A binder for this site on the DUF3572 domain-containing protein of a Rhodospirillaceae bacterium faced a mixed chemical surface. Its helices place glutamates and lysines beside leucines and isoleucines, and covering such nonpolar groups risks burying charges without a partner.

Target sequence: MPPSTNYDIESAETLALKAINFILADENLQQGFMATSGIAPEDFKALLGSPDFLGGVLDFLLGNEEQLIKFCEEYEINPADPARARHAFPGAVLDY

Starting nanobody (VHH) sequence: QVQLVESGGGLVRTGGSLRLSCAASGSLSFLNAFKWYRQAPGLQREWIATISVSGRTEYASSVEGRFTGSRENEETVYLYLNNLEPEDTAVYYCEVRDVVTDEYYWGQGTQVTVSS

Predicted complex (target, then binder):
Amino acid sequence: MPPSTNYDIESAETLALKAINFILADENLQQGFMATSGIAPEDFKALLGSPDFLGGVLDFLLGNEEQLIKFCEEYEINPADPARARHAFPGAVLDY
Amino acid sequence: QVQLVESGGGLVRTGGSLRLSCAASGSLSFLNAFKWYRQAPGLQREWIATISVSGRTEYASSVEGRFTGSRENEETVYLYLNNLEPEDTAVYYCEVRDVVTDEYYWGQGTQVTVSS
């Protein structure tokens, strides 16, 4: 593996797991994620090891600026970090 | 509350192999990377392997090429110890972090003894 860029895989996984917890704490976010992904909250636990799922969770927040800001404030995350972390998982769009 | 239990240790001859297991139970939210450590008598605890949420692995140079980690699921990891040497004799511990509570958990350890 080449050297890490902005975000190593363990840090990216940590951030994605925090994002999942953020979504699970808000019924509107749960419904929004399910509507766009087709994945129900009760299925999240089985998917935590899936890089595609973790990337999709970040995509959901990256596509919702208001919630992304709240997430970063609540977890004391640099607002640039979610986009950087997204690149640790497959399928990232370069123009985030 | 997360509880970790290591198992699979034992007595083995030089050149032998063992498989260690680490299983988490209890209030299981979002466990991050599992890490393996070992502590030989009179020495400080030494990190030897990391197994990420997605199963990616990293090893200390002292064990790379001989030890292999794998993750069965979010709650269970293995460490395969191959080509064991007497210097590998130690108590082996696993550690995990719960990202929701930001707490770290350790198991009780499992003894590995390598005879010459």

All structures and effects came from comparing computational predictions, and none was measured. Residues were numbered sequentially along each chain, not by an antibody scheme. Each round mutated the best design so far, called the reference.

## Round 1: N32S+V53I

Binder Asn32 in CDR1 hydrogen-bonded to target Thr14, while Val53 in CDR2 lay against target Glu13 and Leu48 and made a backbone hydrogen bond to Glu13. The pair was predicted to be neutral for binding and was not kept. Ser32 had no stable contact and Ile53 additionally reached target Leu17, so a loss and a gain may have cancelled.

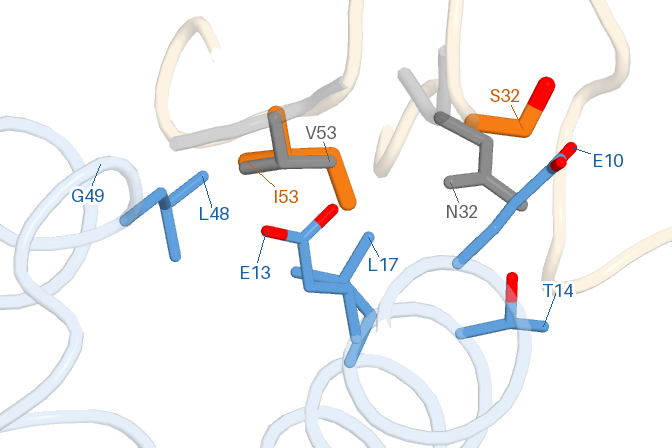
V53I and N32S near target Glu13, Thr14, Leu17 and Leu48, with old side chains gray, new ones orange and target residues blue. The close-ups each come from a single predicted structure, whose polar contacts are dashed; the discussion ignores those that don't recur across predictions.

## Round 2: N32Q+T50Y

Binder Asn32, the partner of target Thr14, was lengthened, and CDR2 Thr50, which grazed target Glu10, became aromatic. The computed verdict was an impaired binder, and the reference stood. No reliable pose emerged to explain the result.

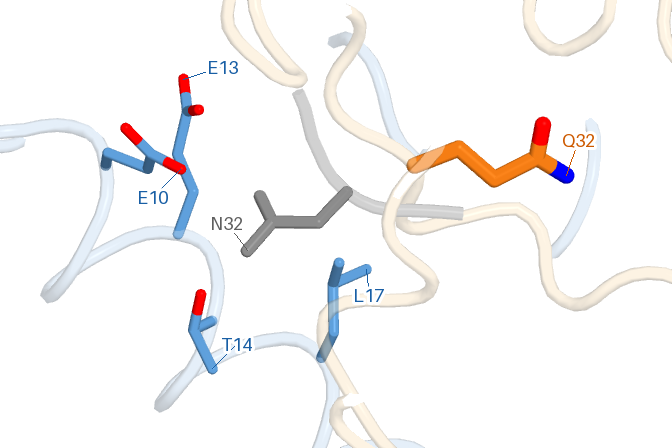
N32Q laid onto the reference pose, near target Glu13 and Thr14.

## Round 3: S29A+A33V

In CDR1, Ser29 brushed target Lys45 and Ala33 rested on target Glu10. Predicted affinity went down, and both mutations were dropped. The variant could not be placed with confidence. A branched valine may have crowded Glu10, although its effect was not isolated.

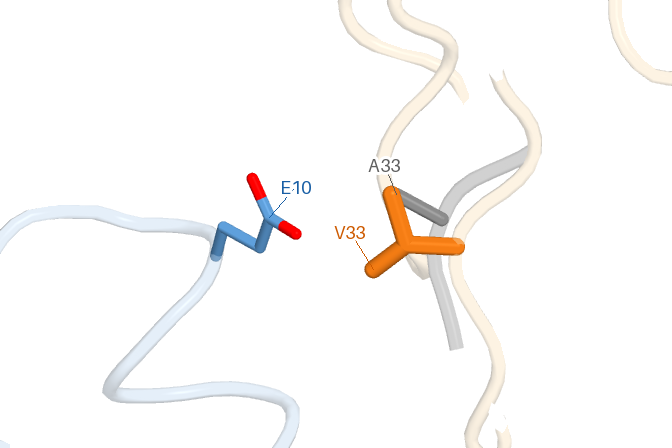
A33V laid onto the reference pose, beside target Glu10.

## Round 4: N32R+V53Q+R56M

Binder Asn32 bonded to target Thr14, Val53 contacted target Glu13 and Leu48, and CDR2 Arg56 leaned on target Ile9. With these mutations applied, modelled binding was greatly reduced, and the reference remained. The pose was uncertain, but a polar glutamine would plausibly suit Leu48 less well than valine.

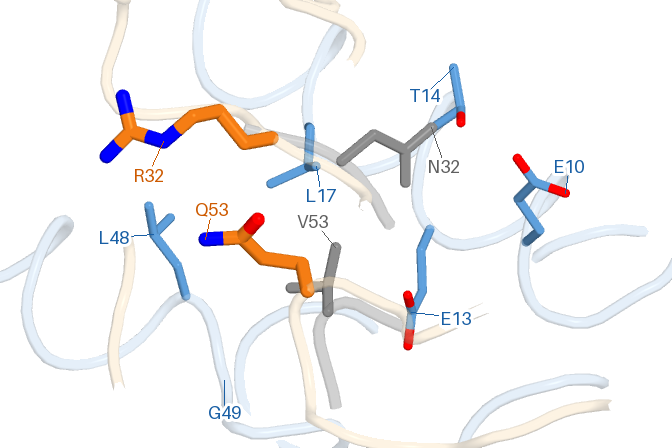
V53Q and N32R near target Glu13, Thr14 and Leu48.

## Round 5: K35R+S54T

Binder Lys35 in CDR1 formed a salt bridge with target Glu10, and Ser54 in CDR2 hydrogen-bonded to target Glu13 through backbone and side chain. The pair was predicted to be detrimental and was discarded.

Arg35 held no lasting contact, and Thr54 lay against target Glu13, Leu48 and Gly49 without those hydrogen bonds. The pose shifted: binder Phe30 left target Leu17, Ile20 and Asn21 and met Lys45, while binder Leu31 settled on target Leu17 and Leu48. The lost polar bonds had probably helped orient the nanobody.

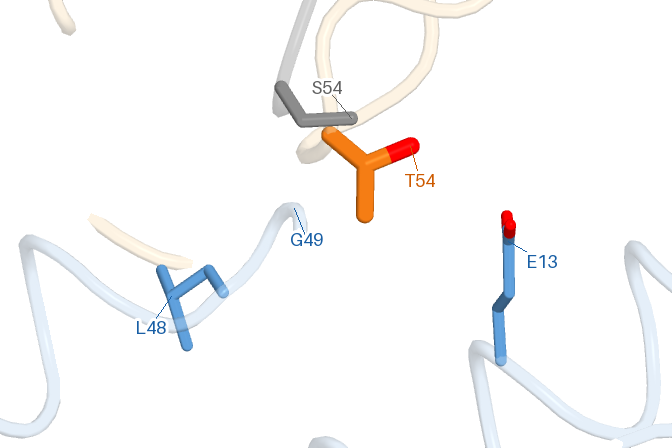
S54T near target Glu13, Leu48 and Gly49, with the old binder laid onto the new pose.

## Round 6: F30H+L31W+V100Y

In CDR1, Phe30 covered target Leu17, Ile20, Asn21, Leu24 and Leu48, and Leu31 skimmed Leu17. Val100 in CDR3 touched target Asn21. The prediction was a severely impaired binder, which was not retained. No dependable pose was found. Histidine may have been too polar for this largely nonpolar patch, though the two bulkier replacements could also have interfered.

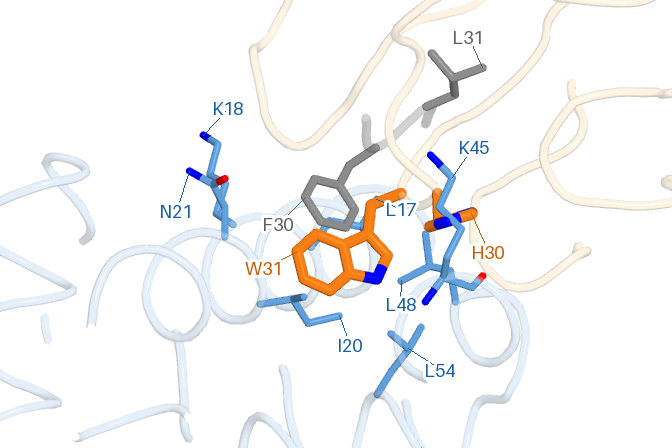
F30H and L31W laid onto the reference pose, near target Leu17, Ile20, Asn21 and Leu48.

## Round 7: F30Y+S54A+R56L

Binder Phe30 gained a hydroxyl at that same patch, Ser54 lost the hydroxyl that bonded to target Glu13, and Arg56, on target Ile9, became leucine. Computed affinity fell sharply, leaving the reference unchanged. The binding mode was unresolved. Burying an unpaired tyrosine hydroxyl was one possible cost.

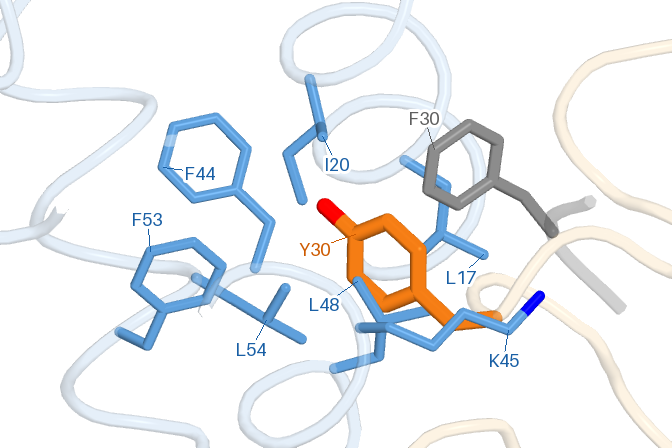
F30Y laid onto the reference pose, near target Leu17, Ile20 and Leu48.

## Round 8: L28I+S52Y

CDR1 Leu28 lightly touched target Lys45, and CDR2 Ser52 hydrogen-bonded to target Glu13. With both mutations applied, predicted binding was enhanced, and the variant became the reference. Tyr52 spread across target Ile9, Glu10 and Glu13, whereas Ile28 had no persistent contact. The ring's broad packing probably outweighed the lost hydrogen bond, although neither mutation was tested alone.

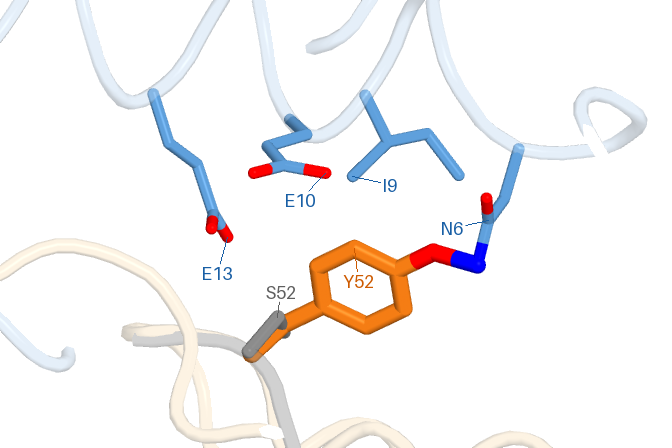
S52Y near target Ile9, Glu10 and Glu13.

## Round 9: L31F+Y52H

Binder Leu31 only grazed target Leu17, while Tyr52 spanned target Ile9, Glu10 and Glu13. The pair was expected to be detrimental to binding and was rejected. Phe31 stayed peripheral, and His52 reached only Glu10. The Lys35 salt bridge and the backbone bonds from binder Val53 and Ser54 to Glu13 also vanished, suggesting that the disturbance spread to neighboring residues.

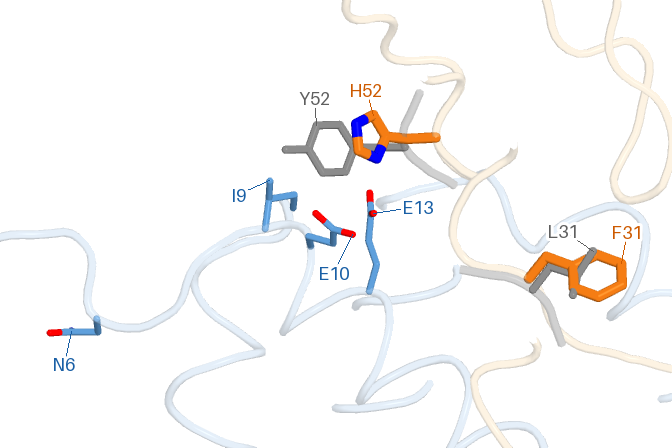
Y52H and L31F, with target Ile9, Glu10 and Glu13.

## Round 10: Y52Q+E58H

Binder Tyr52 lost its ring over target Ile9, Glu10 and Glu13, and CDR2 Glu58, which had no regular partner, became histidine. The modelled verdict was a much poorer binder, so the reference held. Gln52 touched only Ile9, and His58 found no partner. Binder Ser54 lost its backbone bond to Glu13 and Arg56 left Ile9, perhaps because a flexible amide supported the loop less well.

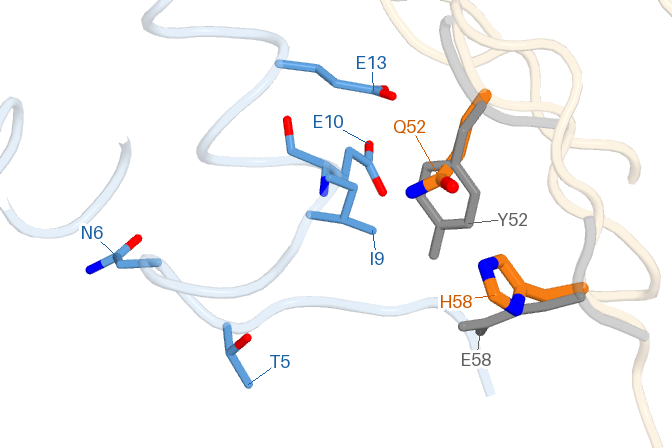
Y52Q and E58H near target Asn6, Ile9, Glu10 and Glu13.

## Round 11: N32M+Y52V

These mutations removed the binder amide bonded to target Thr14 and the ring covering target Ile9, Glu10 and Glu13. Predicted affinity dropped steeply, and neither was kept. No trustworthy pose resulted. Methionine could not reproduce the amide's bonding, and valine was probably too short to replace the ring.

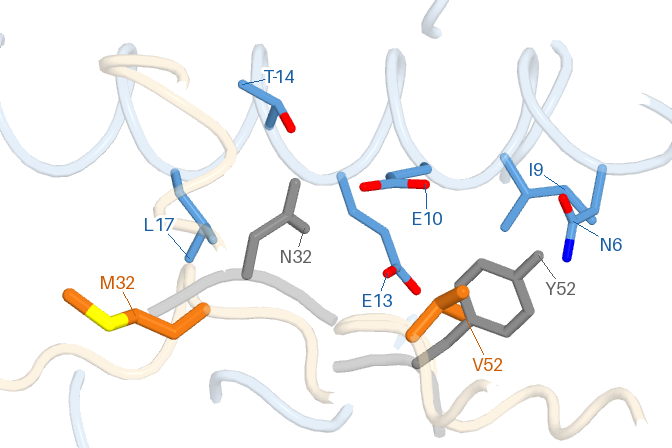
Y52V and N32M laid onto the reference pose, near target Ile9, Glu10, Glu13 and Thr14.

## Round 12: N32H+T50H

Binder Asn32 bonded to target Thr14, and Thr50 now sat at the edge of target Pro2. With both histidines in place, computed binding was strongly reduced, and the reference stayed. Placement was uncertain, so crowding by the rings remained a conjecture.

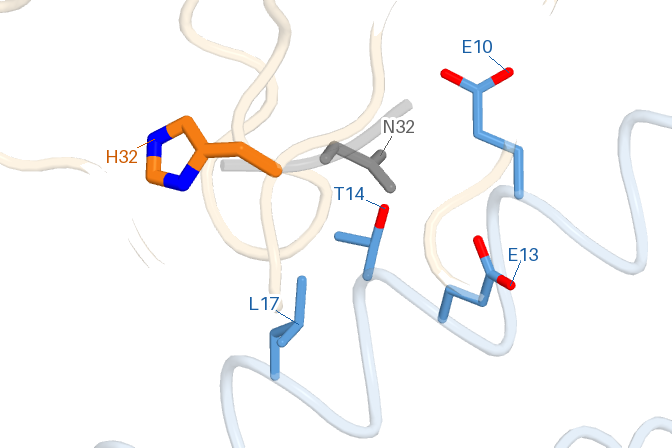
N32H laid onto the reference pose, near target Glu13, Thr14 and Leu17.

## Round 13: V53H+V99W

Binder Val53 contacted target Glu13 and Leu48, and CDR3 Val99 rested on target Thr14 and Leu17. The pair was predicted to be highly detrimental and was set aside. The complex had no well-defined arrangement. Either ring may have been too bulky for a space that valine had occupied.

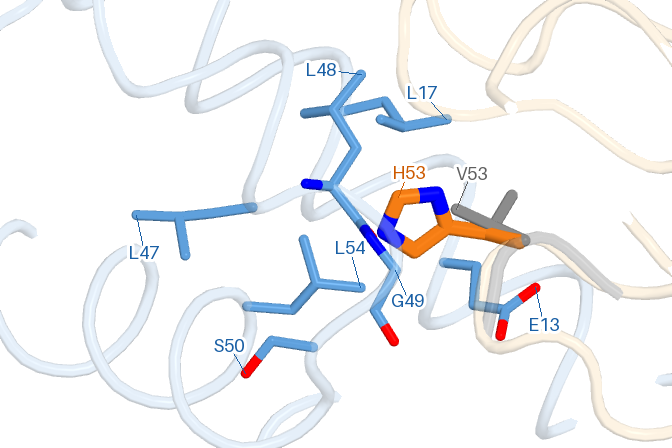
V53H laid onto the reference pose, near target Glu13, Leu17 and Leu48.

## Round 14: A33G+V53L

Binder Ala33 lay on target Glu10, and Val53 on target Glu13 and Leu48. The computed verdict was an improved binder, which became the reference.

Gly33 scarcely met Glu10, while Leu53 kept the backbone bond to Glu13 and extended to target Leu17. Binder Asn32 gained a hydrogen bond to Glu13 and contact with Leu17, as Ser54 lost its side-chain bond. Ile53 had also reached Leu17 without a net gain in round 1, so a resettling of CDR1 may have contributed.

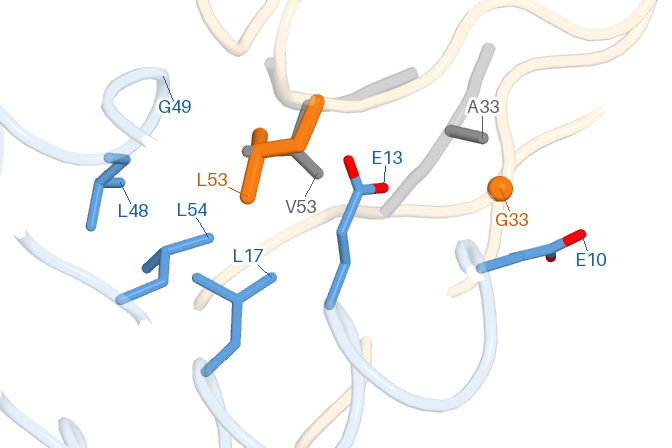
V53L and A33G near target Glu10, Glu13, Leu17 and Leu48.

## Round 15: N32S+L53V+S54V

Binder Asn32 now hydrogen-bonded to target Glu13, Thr14 and the Glu10 backbone, and touched Leu17. Binder Leu53 contacted target Glu13, Leu17 and Leu48, and Ser54 held Glu13 through a backbone bond. Predicted affinity went up, and all three mutations were carried forward.

Ser32 had no stable contact and Val53 retained only Glu13, but Val54 nestled against target Ile9, Glu13 and Pro51. Both backbone bonds to Glu13 survived, and CDR3 Arg97 gained a hydrogen bond to target Thr14. The new packing may have offset the losses, although similarly shaped threonine at position 54 had fared worse alongside K35R.

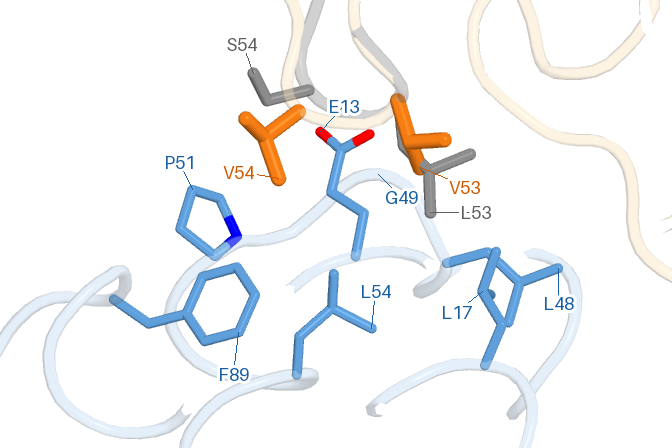
L53V and S54V near target Glu13, Leu17, Leu48 and Pro51.

## Round 16: K35P+Y52W

Binder Lys35 paired with target Glu10, and Tyr52 covered target Ile9, Glu10 and Glu13. With these mutations applied, modelled binding was greatly reduced, and the reference stood. Pro35 lost the salt bridge, Trp52 missed Glu13, and binder Val54 stopped packing against target Glu13 and Pro51. New bonds from binder Ser32 and Gly33 to Glu13, and contact between framework Glu74 and target Leu48, apparently did not compensate.

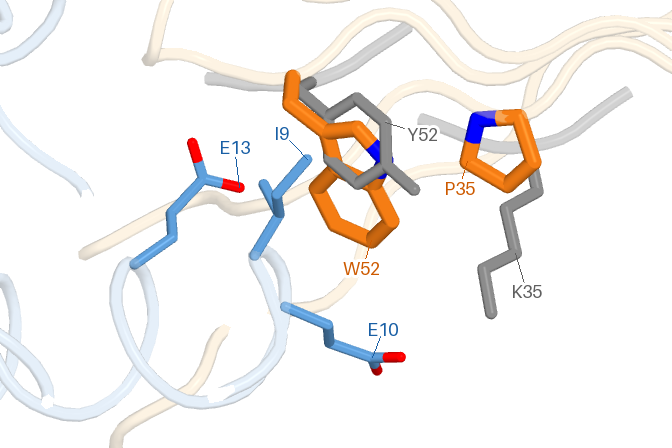
Y52W and K35P near target Ile9, Glu10 and Glu13.

## Round 17: L31K+Y52W+R56H

Binder Leu31 brushed target Leu17, Arg56 skimmed target Ile9 and Ala88, and Tyr52 lay across target Ile9, Glu10 and Glu13. The combination was predicted to be strongly detrimental and was not adopted. Lys31 remained marginal, His56 had no consistent contact, and Trp52 again missed Glu13. Binder Phe30 lost target Leu24, and Val54 its packing against Glu13. The shared losses at Glu13 in both tryptophan variants suggested that the larger ring fitted poorly.

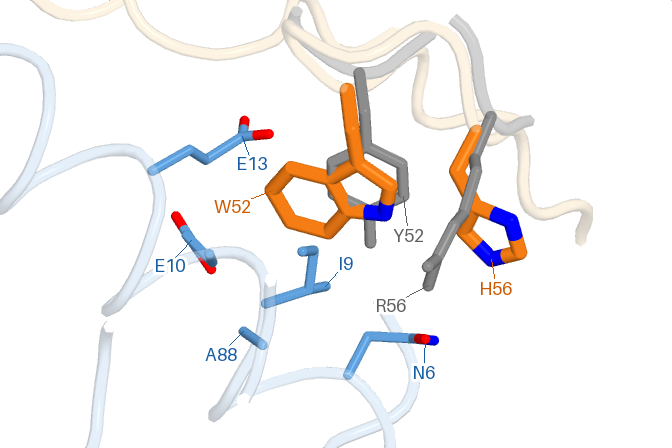
Y52W and R56H near target Ile9, Glu10, Glu13 and Ala88.

## The final design and its interface

The best design came from round 15 and differed from the start by L28I+N32S+A33G+S52Y+S54V. It was predicted to bind far better, with a confidently modelled interface.

Final sequence: QVQLVESGGGLVRTGGSLRLSCAASGSISFLSGFKWYRQAPGLQREWIATIYVVGRTEYASSVEGRFTGSRENEETVYLYLNNLEPEDTAVYYCEVRDVVTDEYYWGQGTQVTVSS

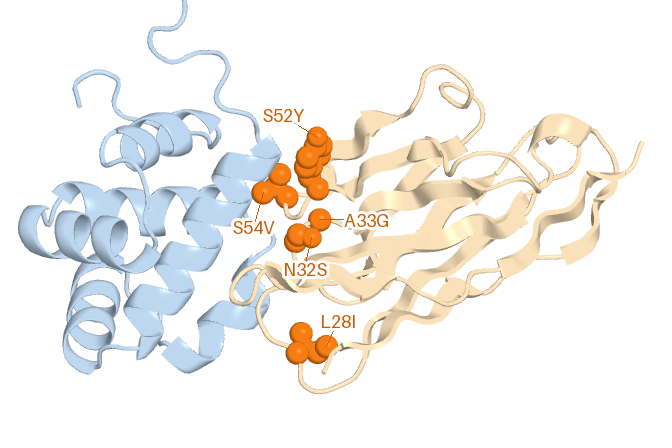
The final complex, with the target pale blue, the binder pale orange and side chains that differ from the start as orange spheres.

The predictions favored polar anchors surrounded by close packing. Binder Lys35 paired with target Glu10, and the backbone at binder positions 53 and 54 bonded to target Glu13. Around them, the preferred binder residues were tyrosine at 52, an aliphatic residue at 53, valine at 54 and small residues at 32 and 33. Binder Phe30 covered the patch around target Leu17, Ile20, Leu24 and Leu48. In CDR3, Arg97, Val99 and Val100 lined the target helix from Thr14 to Asn21, and framework Glu75 formed a salt bridge with target Lys45.

The predictions disfavored replacing binder Lys35 or Tyr52, more polar rings at 30, polar side chains at 53, and residues larger than asparagine at 32 or threonine at 50. Because every round combined mutations, each preference remained an inference.